Student: The target is a rhodanese-like domain-containing protein from Winogradskyella: MGLLDILFGKKTNSIETYLDNDAIVLDVRTQKEFDAFHFENVVHIPISELKSRVNEVKQRNKPVIAHCKSGVRSARAVSILKANGIDAINGGGLPAMQNVLQ

The starting nanobody, numbered sequentially along its chain, is: QVQLQESGGGLVQAGGSLRLTCALSERLTSNFALGWFRQPPGKEREFVASLNLADGITHYTDSVKGRFTISRDNAENTLYLQMNSLKTEDTAVYYCAAFELVGVSKADVREYWGQGTQVTVSS

Folding the sequences together gives this model.
Amino acid sequence: MGLLDILFGKKTNSIETYLDNDAIVLDVRTQKEFDAFHFENVVHIPISELKSRVNEVKQRNKPVIAHCKSGVRSARAVSILKANGIDAINGGGLPAMQNVLQ
Amino acid sequence: QVQLQESGGGLVQAGGSLRLTCALSERLTSNFALGWFRQPPGKEREFVASLNLADGITHYTDSVKGRFTISRDNAENTLYLQMNSLKTEDTAVYYCAAFELVGVSKADVREYWGQGTQVTVSS
């Protein structure tokens, strides 16, 4: 029985951990990117609006997986969310999120 | 980046109690697990107790079950180890540690360790 099994059980990555805890998925891409394609059942707030709209996310009182196209904007999103006391991780870009959502 | 500082160690008689405290430099996200480890004199560092921040599940090494309790205060960014019914065998340097599960597509873990605090249990 290895230390990782003791610490984390069978979980293999941080996105699975958050999804198991009913995390919301926050898409921080532009409106045009979102309209062209987006995952089902996500919250959409473009990164440019997130700081002024962060209470919309905080009110949900859930862990957050932020994603964008490539992971760069969602890294900024995570910094904003954490600064506001929200439990958040960077889910990366579309390929990473596609792999774990569907 | 995550910094940990243990306190509360000292000299205590067998049968006594001590509470170890681990101050964390920041509030940790759900992808962390926290743990206490100890290094007895002349032995390798060994696992004592852990707390998974995502689900709150705890694990204890067999020799401390029923005597030690790991707990966390979310508001104070603090991890505790309550040690009751102490035995001379519990004499060790105690370390707190944080483990960050960071992988997106496969497991990757970052480790953060404190400096250790001495616990000495006298007969």
């Amino acid at each position: 029985m290895g230390l990782l099994d003791i610490l984390f059980g069978k979980k293999t990555n941080s996105i699975e951990t958050y999804l198991d805890n009913d995390a919301i998925v926050l898409d921080v891409r532009t409106q045009k990117e979102f309209d062209a394609f987006h995952f089902e059942n996500v919250v959409h707030i473009p990164i440019s609006e997130l700081k002024s709209r962060v209470n919309e996310v905080k009110q949900r009182n859930k862990p957050v997986i932020a994603h964008c196209k490539s992971g760069v904007r969602s890294a900024r999103a995570v910094s904003i969310l954490k600064a506001n006391g929200i439990d958040a991780i960077n889910g990366g870009g579309l390929p990473a999120m596609q792999n774990v959502l569907q | 980046q995550v910094q940990l500082q243990e306190s509360g160690g000292g000299l205590v008689q067998a049968g006594g109690s001590l509470r170890l405290t681990c101050a964390l430099s920041e509030r940790l996200t759900s992808n962390f697990a926290l743990g206490w480890f100890r290094q007895p004199p002349g032995k390798e560092r060994e696992f004592v107790a852990s707390l998974n921040l995502a689900d709150g599940i705890t694990h204890y090494t067999d020799s401390v079950k029923g005597r030690f309790t790991i707990s966390r205060d979310n508001a104070e960014n603090t991890l505790y180890l309550q040690m009751n019914s102490l035995k001379t065998e519990d004499t060790a340097v105690y370390y707190c540690a944080a483990f960050e599960l960071v992988g997106v597509s496969k497991a990757d873990v970052r480790e953060y360790w404190g400096q250790g605090t001495q616990v000495t249990v006298s007969s």

All structures and outcomes here are computed predictions, with no binding measured.

What does the first step, T29Q/S30A/F99Y, do to complex formation?

Tutor: It is predicted to be disfavoured, so the starting design remains the reference. In CDR1, Gln29 gains hydrogen bonds to target Tyr18 and Ala88, but Ala30 loses those Ser30 makes to target Tyr18 and Asp87. In CDR3, Tyr99 adds contact with target Leu3, while the loop loses backbone bonds to target Thr12 and Ser14. The losses may outweigh the gains.

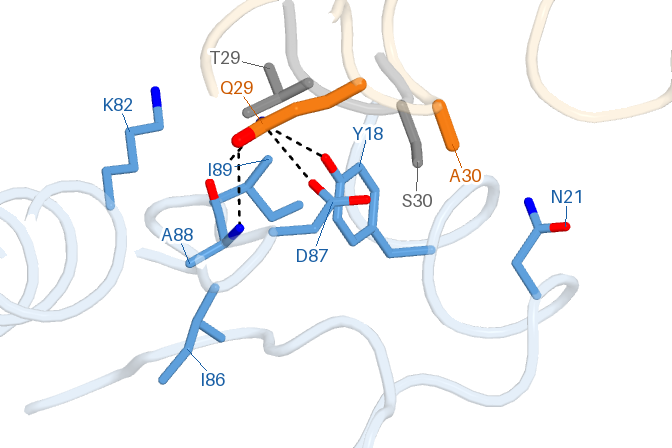
T29Q/S30A near target Tyr18 and Asp87, with old side chains gray, new ones orange and target residues blue. These views use one predicted model apiece and draw its polar contacts as dashes; only those that persist from model to model count as bonds in the text.

Student: Does D55N/L101R/V109T leave affinity intact?

Tutor: No, predicted affinity drops. In CDR3, Leu101 lies against target Phe8, Asn13 and Ser14, whereas Arg101 keeps only Phe8. Binder Thr109 retains target Leu4 but loses Phe8, and the nanobody shifts. Polar replacements may suit this greasy patch poorly. CDR2 position 55 makes no lasting contact either way.

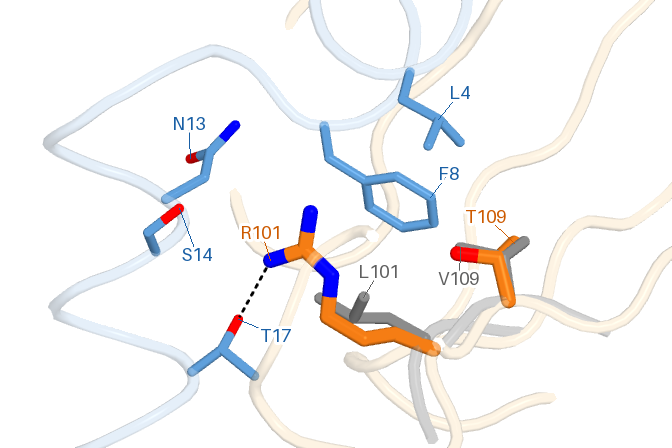
L101R/V109T near target Leu4 and Phe8, with the old binder overlaid on the new pose.

Student: Is binding better after N31K/G103S?

Tutor: No, it's predicted to be worse. Binder Lys31 loses Asn31's contact with target Tyr18, and Ser103 loses Gly103's hydrogen bonds to target Ser14 as the pose changes. Glycine may let CDR3 approach closely, though neither replacement is tested alone.

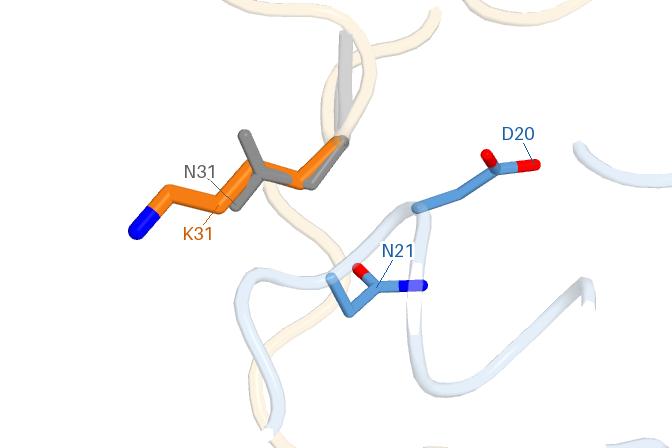
N31K near target Asp20 and Asn21, with the old binder overlaid on the new pose.

Student: Tighter or looser binding after A33P/V104Y?

Tutor: Much looser, in the prediction. Ala33 in CDR1 nestles against target Leu7 and Phe8, and Val104 in CDR3 meets target Ile15. Proline could distort the backbone and tyrosine could be too bulky, but the variant has no reliable placement to check.

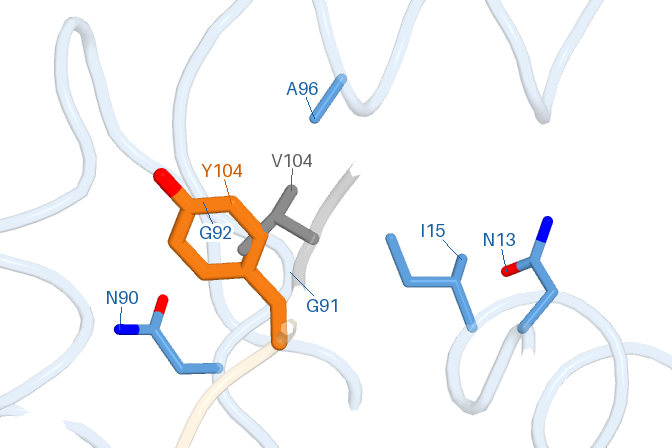
V104Y near target Asn13, Ile15 and Gly91.

Student: Does T29S/I57K reduce affinity?

Tutor: Yes, computed affinity seems to decrease. Serine removes a methyl group from binder Thr29, which rests against target Lys82 and Asp87. Lysine adds charge at CDR2 position 57, where isoleucine has no stable contact. The new pose is uncertain, so contacts cannot settle the cause.

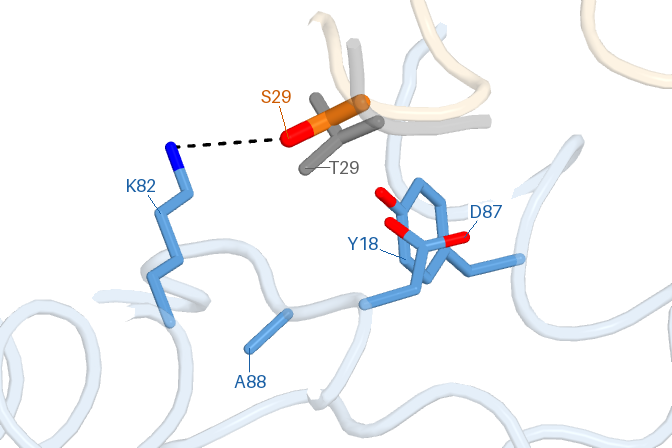
T29S near target Lys82 and Asp87.

Student: Does A33V/V104Q improve recognition of the target?

Tutor: No, predicted recognition worsens greatly, and no dependable pose emerges. A branched valine at binder position 33 may crowd target Leu7 and Phe8, while Gln104 puts a polar amide where valine meets the hydrophobic target Ile15.

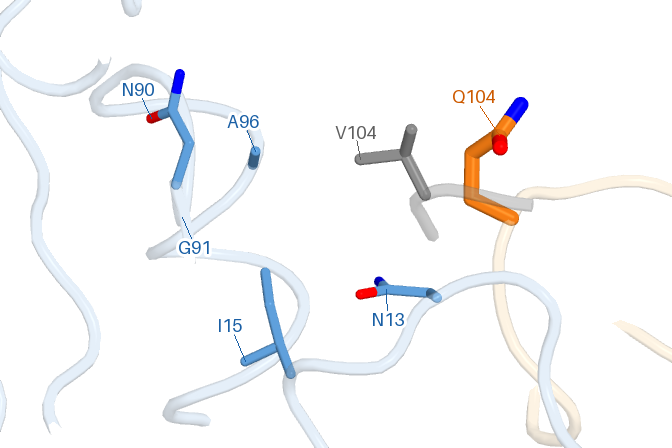
V104Q near target Asn13, Ile15 and Ala96.

Student: How does S30T/G103R affect complex formation?

Tutor: It is predicted to be disfavoured. Binder Thr30 keeps a hydroxyl, yet loses serine's bonds to target Tyr18 and Asp87. Binder Arg103 gives up glycine's bonds to target Ser14 and only grazes target Asn61. The nanobody moves, and its Asn52 releases the backbone of target Leu7.

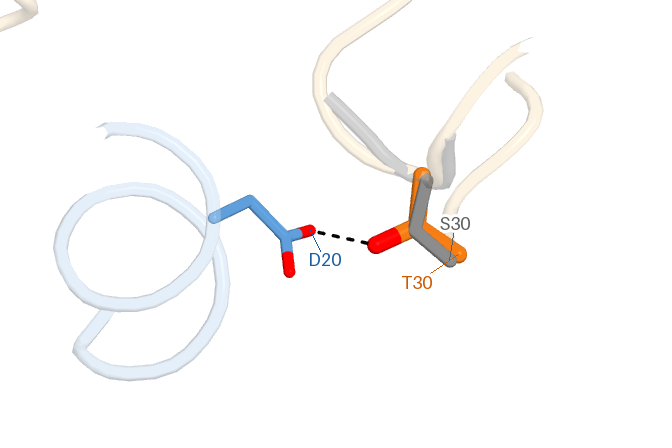
S30T near target Asp20, with the old binder overlaid on the new pose.

Student: Is affinity intact after T29S/L101R/K106P?

Tutor: No, modelled affinity falls. Binder Pro106 settles against target Asn13, but Ser29 loses threonine's contacts and Arg101 again keeps only target Phe8. Both Arg101 variants shift, bringing binder Val104 onto target Tyr18 and Asn21, which hints that arginine displaces the loop.

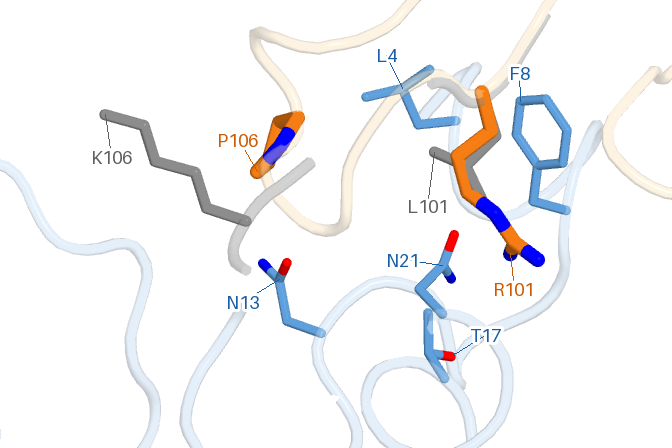
L101R/K106P near target Phe8 and Asn13, with the old binder overlaid on the new pose.

Student: Is binding better after T29Q/A33V, or not?

Tutor: It's predicted to be far worse, with no trustworthy pose. Binder Gln29 allows a defined complex in the first step, whereas both Val33 variants lack one. Suspicion therefore falls on crowding against target Leu7 and Phe8.

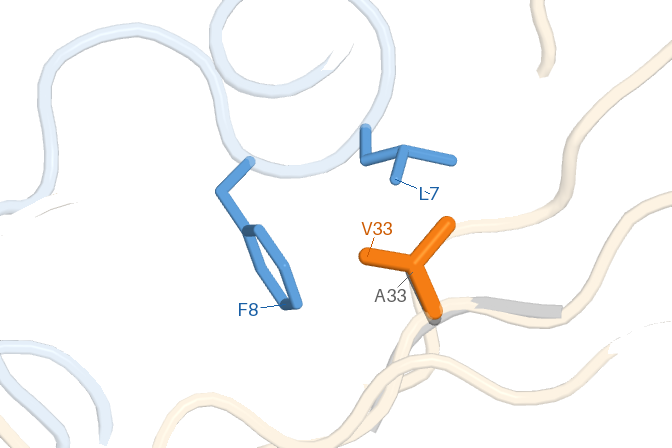
A33V near target Leu7 and Phe8, with the variant overlaid on the reference pose.

Student: Tighter or looser with A33T/S50E?

Tutor: Far looser, by prediction, and the placement is unresolved. Threonine branches like valine, so it may also overfill binder position 33. In CDR2, Ser50 only brushes target Ile6 and Leu7, and glutamate there would bring a charge beside hydrophobic side chains.

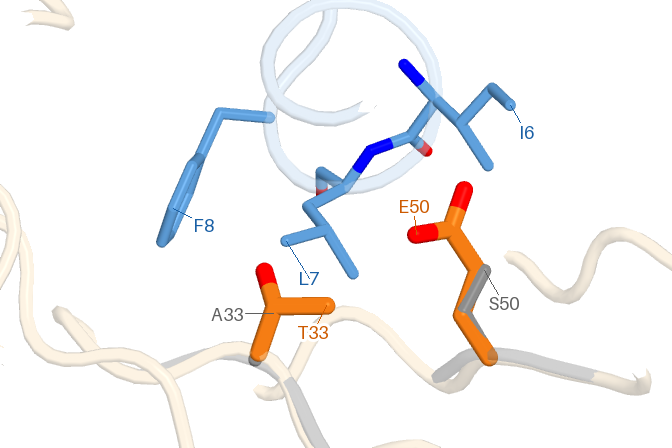
A33T/S50E near target Ile6, Leu7 and Phe8, with the variant overlaid on the reference pose.

Student: Does T29S/S30A/L101V lower affinity?

Tutor: Yes, predicted affinity seems to decline. Binder Ser29 gains a hydrogen bond to target Asp87, but Ala30 trades serine's bonds for simple contact with target Tyr18. The shorter Val101 keeps only target Phe8, and CDR3 loses backbone bonds to target Thr12 and Ser14. Leucine's reach may help seat that loop.

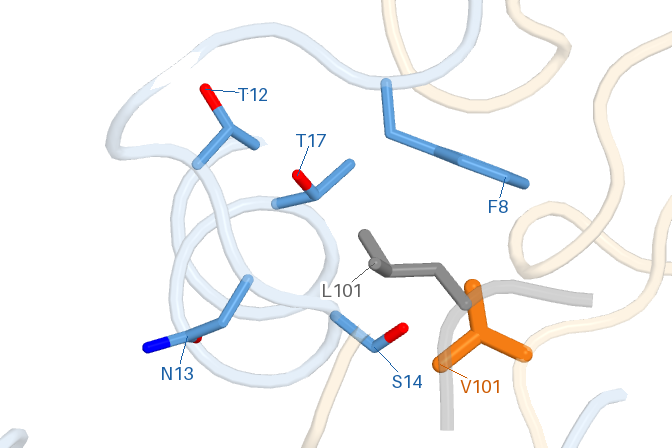
L101V near target Phe8, Asn13 and Ser14.

Student: Does S30M/F99M improve recognition?

Tutor: Yes, predicted recognition improves, and this becomes the reference. Binder Met30 keeps a backbone bond to target Asp87 and spreads across target Thr17, Tyr18, Asn21 and Pro63. Met99 covers target Leu7 and Phe8 as phenylalanine does, although binder Val109 loses Phe8. The long, flexible Met30 plausibly repays the lost hydrogen bonds with broader packing, but the replacements are not separated.

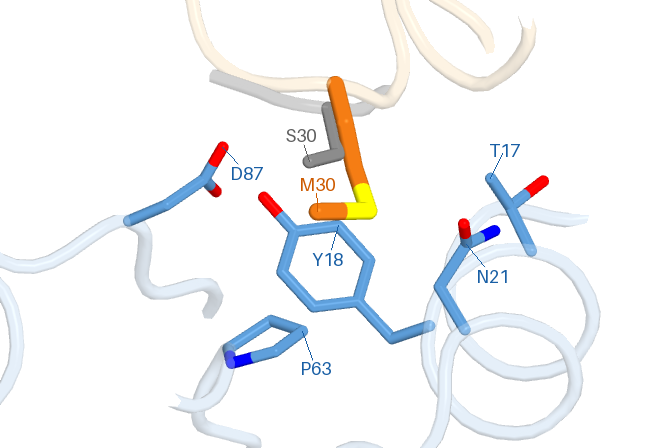
S30M near target Tyr18, Asn21, Pro63 and Asp87.

Student: What does M30S/V104P do to complex formation?

Tutor: It is predicted to be strongly disfavoured, leaving no credible pose. Restoring binder Ser30 removes methionine's reach, while proline replaces a valine lying against target Ile15, Gly91 and Ala96. Since the starting design accommodates Ser30, proline's constraint on CDR3 is the likelier reason for so large a drop.

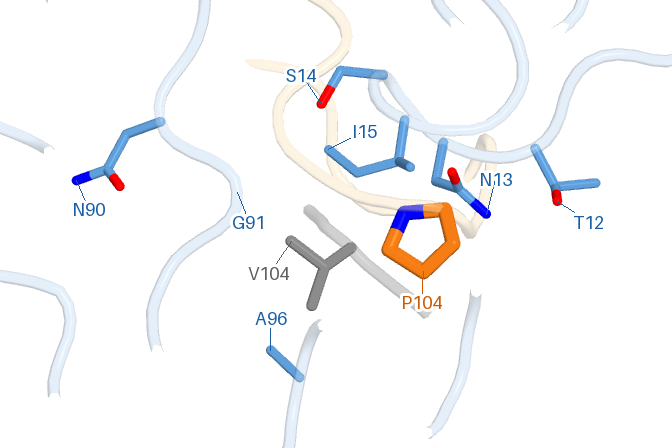
V104P near target Ile15, Gly91 and Ala96, with the variant overlaid on the reference pose.

Student: Does L101E/G103E/A107F preserve affinity?

Tutor: No, expected affinity drops sharply. In the reference, binder Leu101 contacts target Phe8 and Lys11 through Asn13, while Gly103 and Ala107 pair with the backbones of target Ser14 and Thr12. Added charge and bulk may disrupt this close fit, though the variant's geometry is too uncertain to tell.

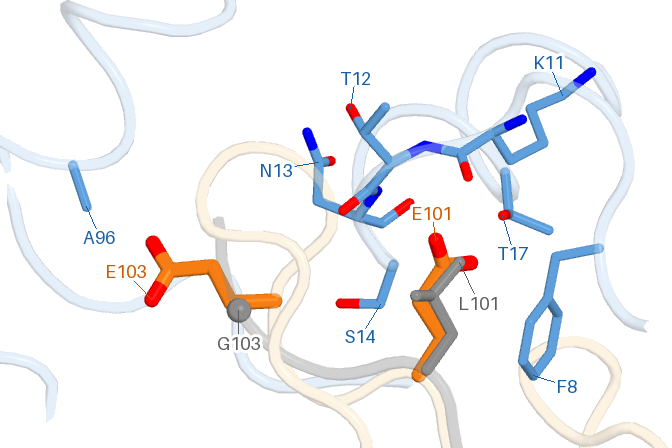
L101E/G103E near target Phe8, Asn13 and Ser14, with the variant overlaid on the reference pose.

Student: Is binding better with M99S/V102Q/V104I?

Tutor: No, it's predicted to be much worse, without a settled pose. Binder Ser99 probably cannot cover target Leu7 and Phe8 as methionine does. Binder Val102 has little contact to lose, but the larger Ile104 might fit poorly beside target Ile15.

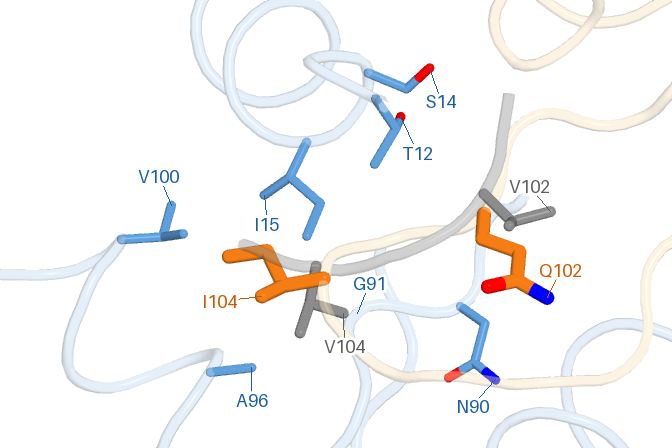
V102Q/V104I near target Ser14, Ile15 and Ala96.

Student: Tighter or looser after V102S/K106N/A107T?

Tutor: Tighter, in the prediction, making this the reference. Binder Ala107's packing and backbone pairing with target Thr12 give way to a hydrogen bond from the Thr107 side chain to that residue's backbone. Binder Ser102 and Asn106 only skim the target, like their predecessors. Threonine's hydroxyl may help, as may small polar residues at the rim, but none is isolated.

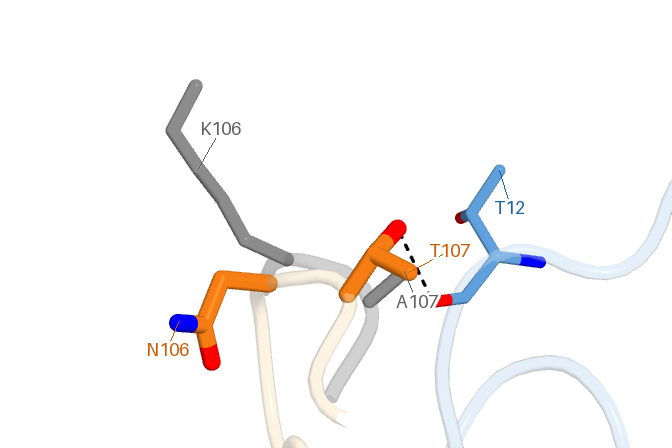
K106N/A107T near target Thr12.

Student: Which design is best overall?

Tutor: The one carrying S30M/F99M/V102S/K106N/A107T, which is predicted to bind far better than the start, with a confidently modelled interface: QVQLQESGGGLVQAGGSLRLTCALSERLTMNFALGWFRQPPGKEREFVASLNLADGITHYTDSVKGRFTISRDNAENTLYLQMNSLKTEDTAVYYCAAMELSGVSNTDVREYWGQGTQVTVSS

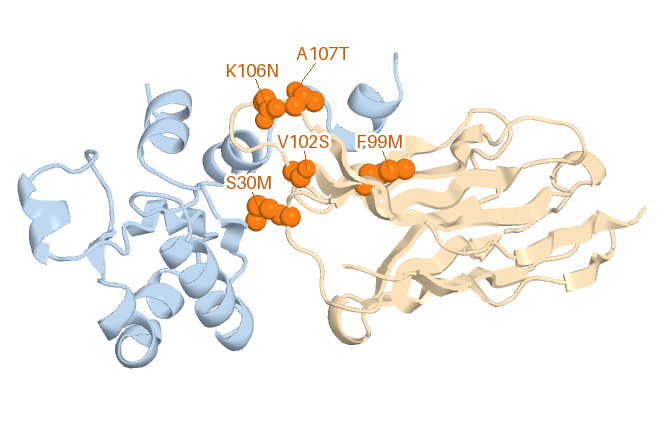
The final complex, with the target pale blue, the binder pale orange and side chains differing from the start as orange spheres.

Student: What does this target want from a binder?

Tutor: The predictions favour hydrophobic cover for the target helix bearing Leu3, Leu4, Ile6, Leu7 and Phe8. The binder supplies it through framework Phe37 and Phe47, a small Ala33, and Met99, Leu101 and Val109, while its Asn52 and His59 hydrogen-bond to the helix backbone.

They also favour a long, flexible Met30 beside target Tyr18 and Pro63, flanked by binder Thr29 and Asn31. In CDR3, they favour Gly103 for backbone pairing with target Ser14, a compact Val104 against target Ile15, and a hydrogen bond from position 107 to target Thr12.

They argue against enlarging binder position 33 or 103, charging or shortening 101, placing a small polar residue at 99, or replacing Val104. Every step combines replacements, so these preferences for individual positions remain inferences.